Designing a Nanobody Against a FixH Family Protein

An aspartate on a strand of the FixH family protein from Peribacillus loiseleuriae offers a negative charge beside a patch of valine, methionine and histidine side chains. This protein is the target, and the binder is a 124-residue nanobody. All structures here, and every gain, loss or lack of change, come from computation rather than measurement.

Target sequence: MSKKIVLGVLISMMLVACQGKAQPEGEEVSSQLIPLTAVIKTEGVMESGTEMKLAVSVMQGSKTIEDADDVVFEVRRAGQDERKMLPAEYMAKGDYSSRYTFEEAGKYYVVVHVTANGLHVMPEKAIKIASK

Starting nanobody sequence: QVQLVESGGGLVQAGGSLRLSCAASRRRPLLFTVAWFRQAPGKEREFVAKILYYYGITTYGDSVKGRFTISRDNAEYLVYLQMDSLKPEDTAVYYCAATRYGDDGSGAEQFDYWGQGTQVTVSS

Residues are numbered sequentially along each chain, without an antibody numbering scheme. The aspartate is the target's Asp70, which initially forms salt bridges with the nanobody's Arg26 in CDR1 and Arg100 in CDR3. Every mutation is in the nanobody, and each variant is compared with the baseline, the best design up to that point.

Mutating Tyr54 to Thr in CDR2 has a strongly negative predicted effect. The tyrosine lies against the target's His113, His120 and Met122, whereas the variant cannot be placed on the target with confidence. Threonine is probably too short to cover that surface.

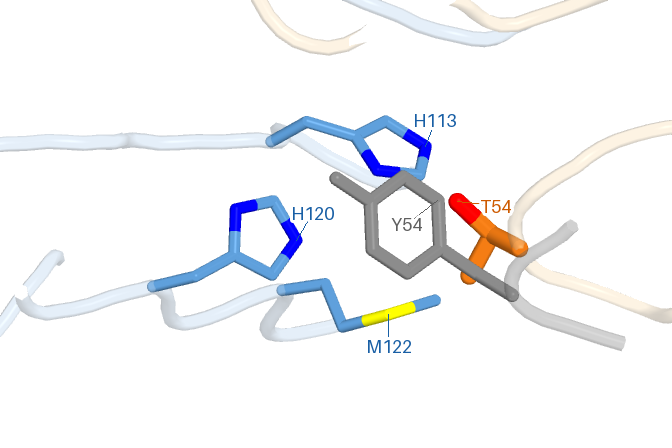
Tyr54 to Thr, with the old side chain in gray, the new one in orange, and the target's His113, His120 and Met122 in blue. The close-ups each come from a single predicted structure, whose polar contacts are dashed; only those that persist from model to model count as bonds in the text.

Together, Leu30 to Pro and Thr33 to Val in CDR1 and Asp104 to Ser in CDR3 are predicted to boost binding greatly. Leu30 touches the target's Asp70, Val72 and His113, while proline keeps only Asp70. Position 33 has no stable contact either way. Asp104 only grazes the target's Asp81 and Arg83, but serine rests against Arg83 and hydrogen bonds to its backbone, in part through its own backbone. The nanobody's Gly102 also gains a backbone hydrogen bond with the target's Met85, although Arg26 loses its salt bridge. Pairing CDR3 with the target strand may explain the gain, but no single mutation can take the credit. This variant becomes the baseline.

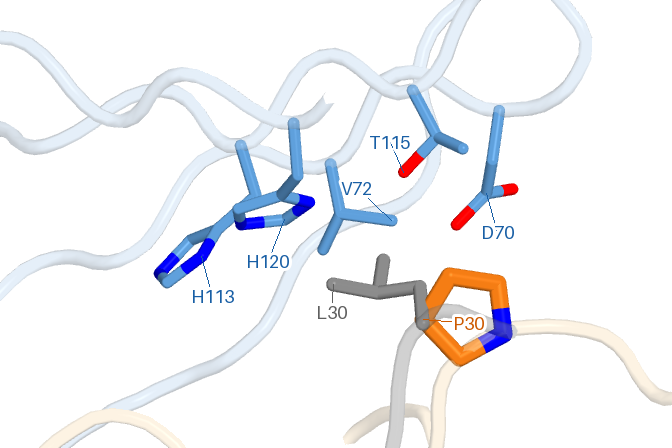
Leu30 to Pro, near the target's Asp70, Val72 and His113.

Combining Phe32 to Trp, Arg100 to His and Tyr101 to Ile is predicted to diminish binding sharply. In the baseline, Phe32 sits against the target's Val72, Met85 and His113, Arg100 pairs with Asp70, and Tyr101 covers Val72 and Pro87. The variant yields no reliable complex, so the loss cannot be traced to one position.

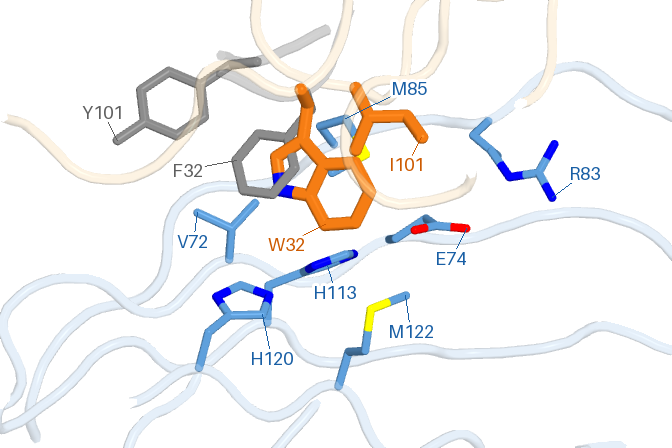
Phe32 to Trp and Tyr101 to Ile, overlaid on the baseline pose near the target's Val72, Met85 and His113.

For Pro30 to Phe, the predicted effect is negative. Phenylalanine adds a backbone hydrogen bond to the target's Asp70 and reaches Val72, Met85 and His113, while the nanobody's Ser104 stops packing against the target's Arg83. The larger footprint does not help, perhaps because the ring crowds a patch that Phe32 already occupies.

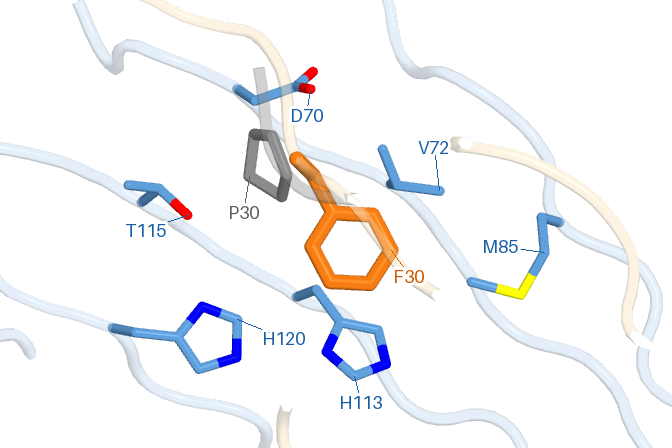
Pro30 to Phe, among the target's Asp70, Val72, Met85 and His113.

Arg100 to Tyr is predicted to diminish binding greatly. Tyrosine hydrogen bonds to the target's Asp70 and touches Val72, but it cannot form a salt bridge. The nanobody's Ser104 also loses its hold on the target's Arg83, suggesting that the charge pair helps position CDR3.

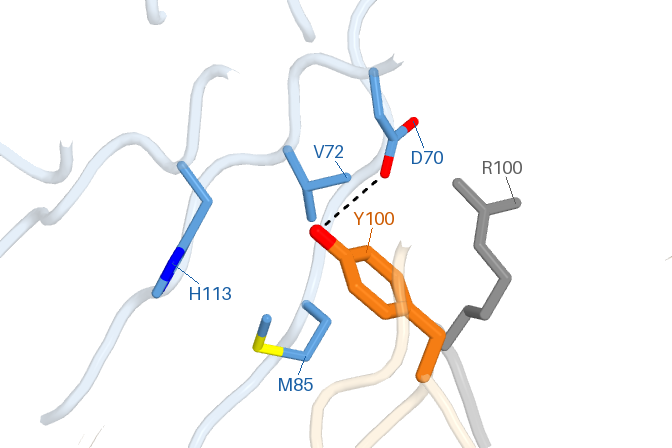
Arg100 to Tyr, beside the target's Asp70 and Val72.

A variant carrying Pro30 to Ile, Phe32 to Tyr and Thr99 to Asn has a negative predicted effect. Isoleucine adds contact with the target's Thr115, the tyrosine gains a hydrogen bond to Asp70, and position 99 stays without a stable partner. The nanobody shifts, and its Arg28 forms a salt bridge with the target's Asp69. However, Tyr54 leaves the target's His113, and Gly102 and Ser104 lose their backbone pairing, which may outweigh the gains.

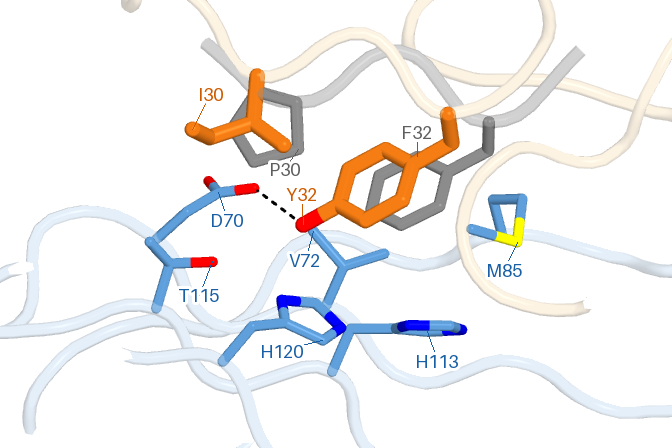
Phe32 to Tyr and Pro30 to Ile, near the target's Asp70, His113 and Thr115.

Pro30 to Phe, joined by Leu52 to Glu in CDR2 and Gln110 to Glu in CDR3, is predicted to diminish binding. Phe30 makes the same contacts as before, and position 110 has no stable partner. Glu52 replaces leucine's packing against the target's Arg83 with a salt bridge, but Ser104 loses its hydrogen bonds to that arginine and Tyr54 leaves the target's Met122. The added charge pair does not rescue the Phe30 design.

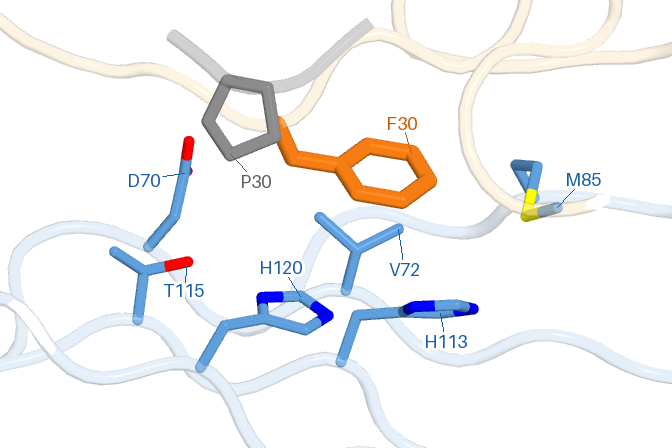
Pro30 to Phe, shown with the target's Asp70, Val72, Met85 and His113.

With Ser104 to Thr, the predicted effect is strongly positive. Threonine retains serine's hydrogen bonds to the backbone of the target's Arg83 and now also touches Met85. The nanobody's Tyr101 gains contact with the target's Leu86, while Tyr55 loses one with Arg83. The extra methyl group probably improves packing, and a β-branched residue may suit the strand-like backbone. This variant is the new baseline.

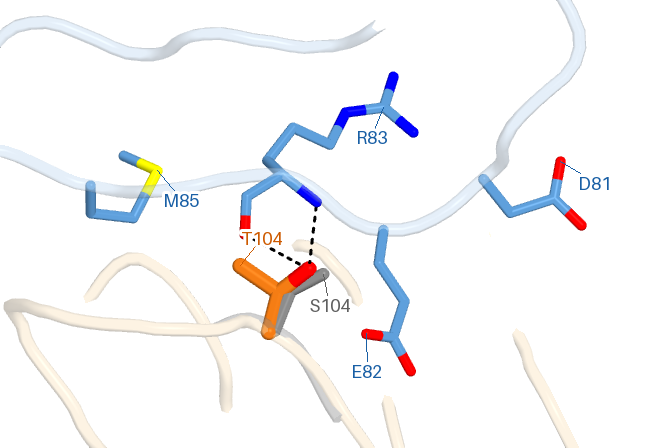
Ser104 to Thr, next to the target's Arg83 and Met85.

Changing Tyr54 to Phe, Arg100 to Tyr and Tyr101 to Leu is predicted to diminish binding severely. No dependable complex emerges. The mutations remove the hydroxyl at 54, the charge facing the target's Asp70, and the ring covering its Val72, Leu86 and Pro87. Arg100 to Tyr is harmful alone in the earlier baseline, so the other two cannot be judged here.

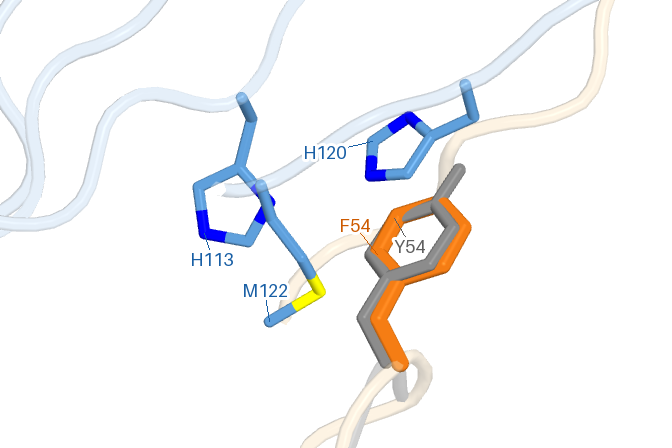
Tyr54 to Phe, overlaid on the baseline pose by the target's His113, His120 and Met122.

Phe32 to Thr has a large negative predicted effect. The ring that contacts the target's Val72, Met85 and His113 is gone, and the model no longer settles on a credible placement. A small polar side chain presumably leaves this largely nonpolar patch unfilled.

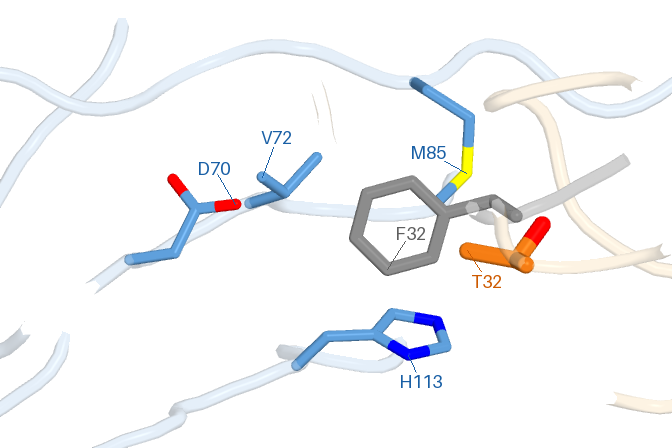
Phe32 to Thr, facing the target's Val72, Met85 and His113.

In CDR3, Gly105 to Phe is predicted to diminish binding markedly. Glycine just brushes the target's Glu82, whereas phenylalanine lies against it. The nanobody's Asp103 now sits near that same negative charge, and Tyr101 loses the target's Leu86. Repulsion may contribute, as may the loss of glycine's backbone freedom.

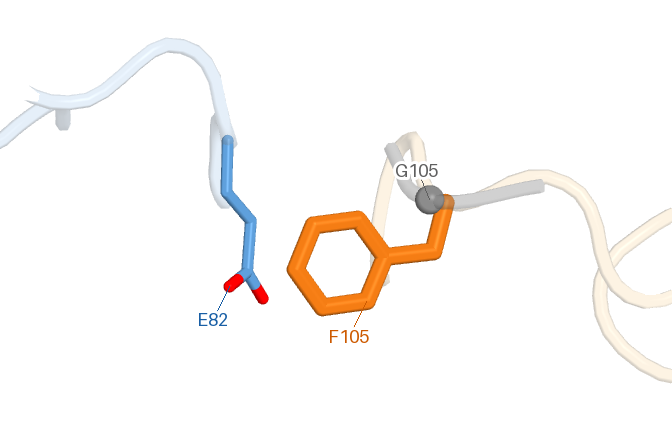
Gly105 to Phe, beside the target's Glu82.

The predicted effect of Tyr55 to His in CDR2 is neutral. Both residues hydrogen bond to the target's Glu74 and pack against Glu74 and Met122, so a smaller ring with a hydrogen bond donor appears sufficient. The baseline keeps tyrosine.

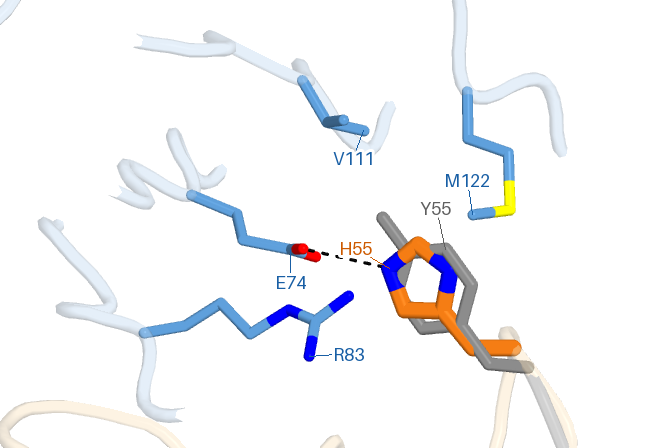
Tyr55 to His, near the target's Glu74 and Met122.

Made in the current baseline, Tyr54 to Thr again has a strongly negative predicted effect. This time a complex can be modelled, with threonine touching the target's Met122 but neither His113 nor His120. This supports the inference that the ring is needed to reach the histidines.

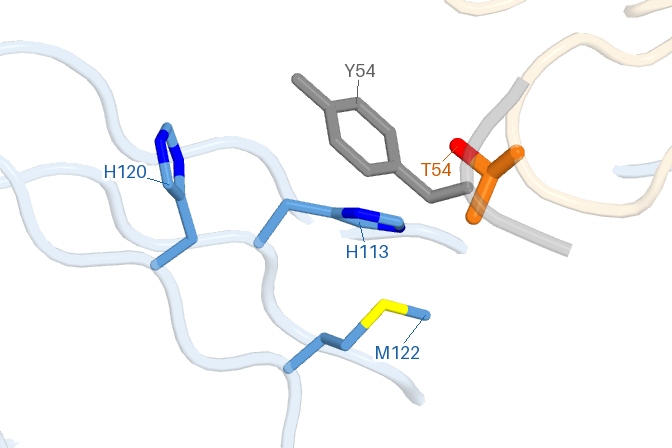
Tyr54 to Thr, with the target's His113, His120 and Met122.

The combination of Phe32 to Leu, Tyr55 to Trp and Arg100 to Trp is predicted to diminish binding greatly. It removes the ring over the target's Val72, enlarges the residue facing Glu74 and eliminates the charge opposite Asp70. The resulting placement is too uncertain to apportion the loss.

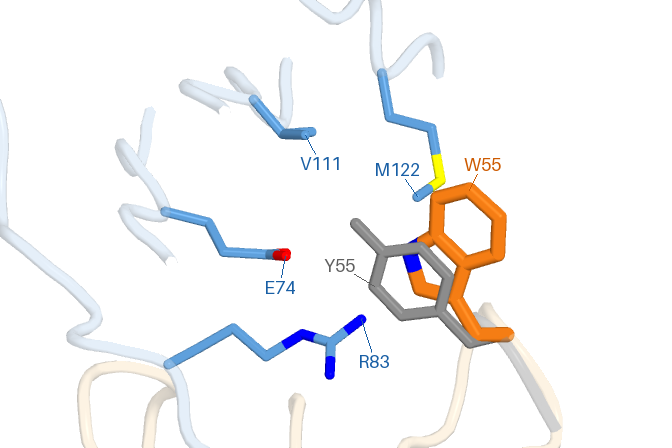
Tyr55 to Trp, overlaid on the baseline pose near the target's Glu74 and Met122.

For Arg100 to Asn, the predicted effect is strongly negative. The short, neutral side chain loses the target's Asp70 and only skims Met85. The nanobody shifts, and its Tyr101 leaves the target's Leu86. As with tyrosine at position 100, polarity alone seems unable to replace the charge.

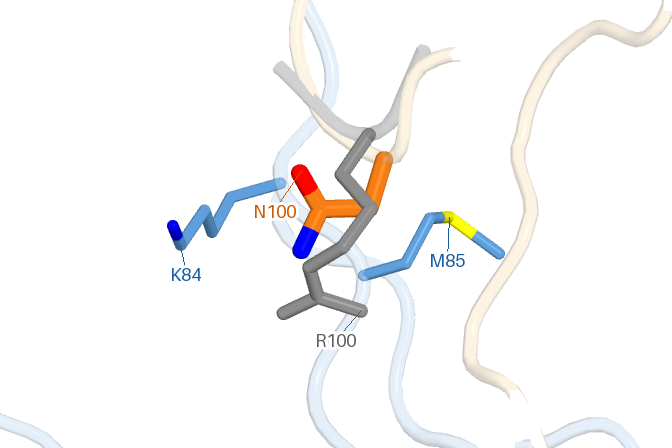
Arg100 to Asn, with the baseline nanobody overlaid on the new pose near the target's Lys84 and Met85.

The best design overall carries Leu30 to Pro, Thr33 to Val and Asp104 to Thr, the last by way of serine. It is predicted to bind far better than the starting nanobody, through a confidently modelled interface.

Final nanobody sequence: QVQLVESGGGLVQAGGSLRLSCAASRRRPPLFVVAWFRQAPGKEREFVAKILYYYGITTYGDSVKGRFTISRDNAEYLVYLQMDSLKPEDTAVYYCAATRYGDTGSGAEQFDYWGQGTQVTVSS

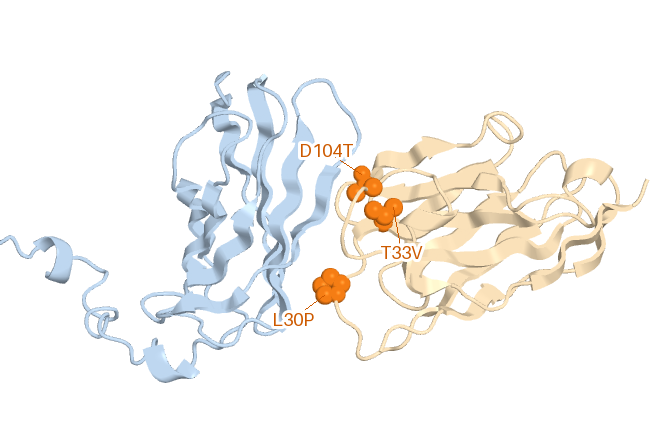
The final complex, with the target in pale blue, the nanobody in pale orange, and side chains that differ from the start as orange spheres.

For this target, the predictions favor a long, positively charged arginine at nanobody position 100 facing the target's Asp70, and aromatic rings at 32, over Val72, Met85 and His113, and at 54, over His113, His120 and Met122. Position 55 accepts tyrosine or histidine as a partner for the target's Glu74. Tyr101 covers the target's Val72, Leu86 and Pro87, although it is never tested alone.

The predictions also favor CDR3 running along the target's strand from Arg83 to Met85, with backbone hydrogen bonds from the nanobody's Gly102 and Thr104, a salt bridge from its Asp103 to the target's Lys84, and threonine in preference to serine at 104. They disfavor phenylalanine in place of Pro30 or Gly105, a small polar residue at 32 or 54, loss of the charge at 100, and added contacts that come at the cost of the backbone pairing.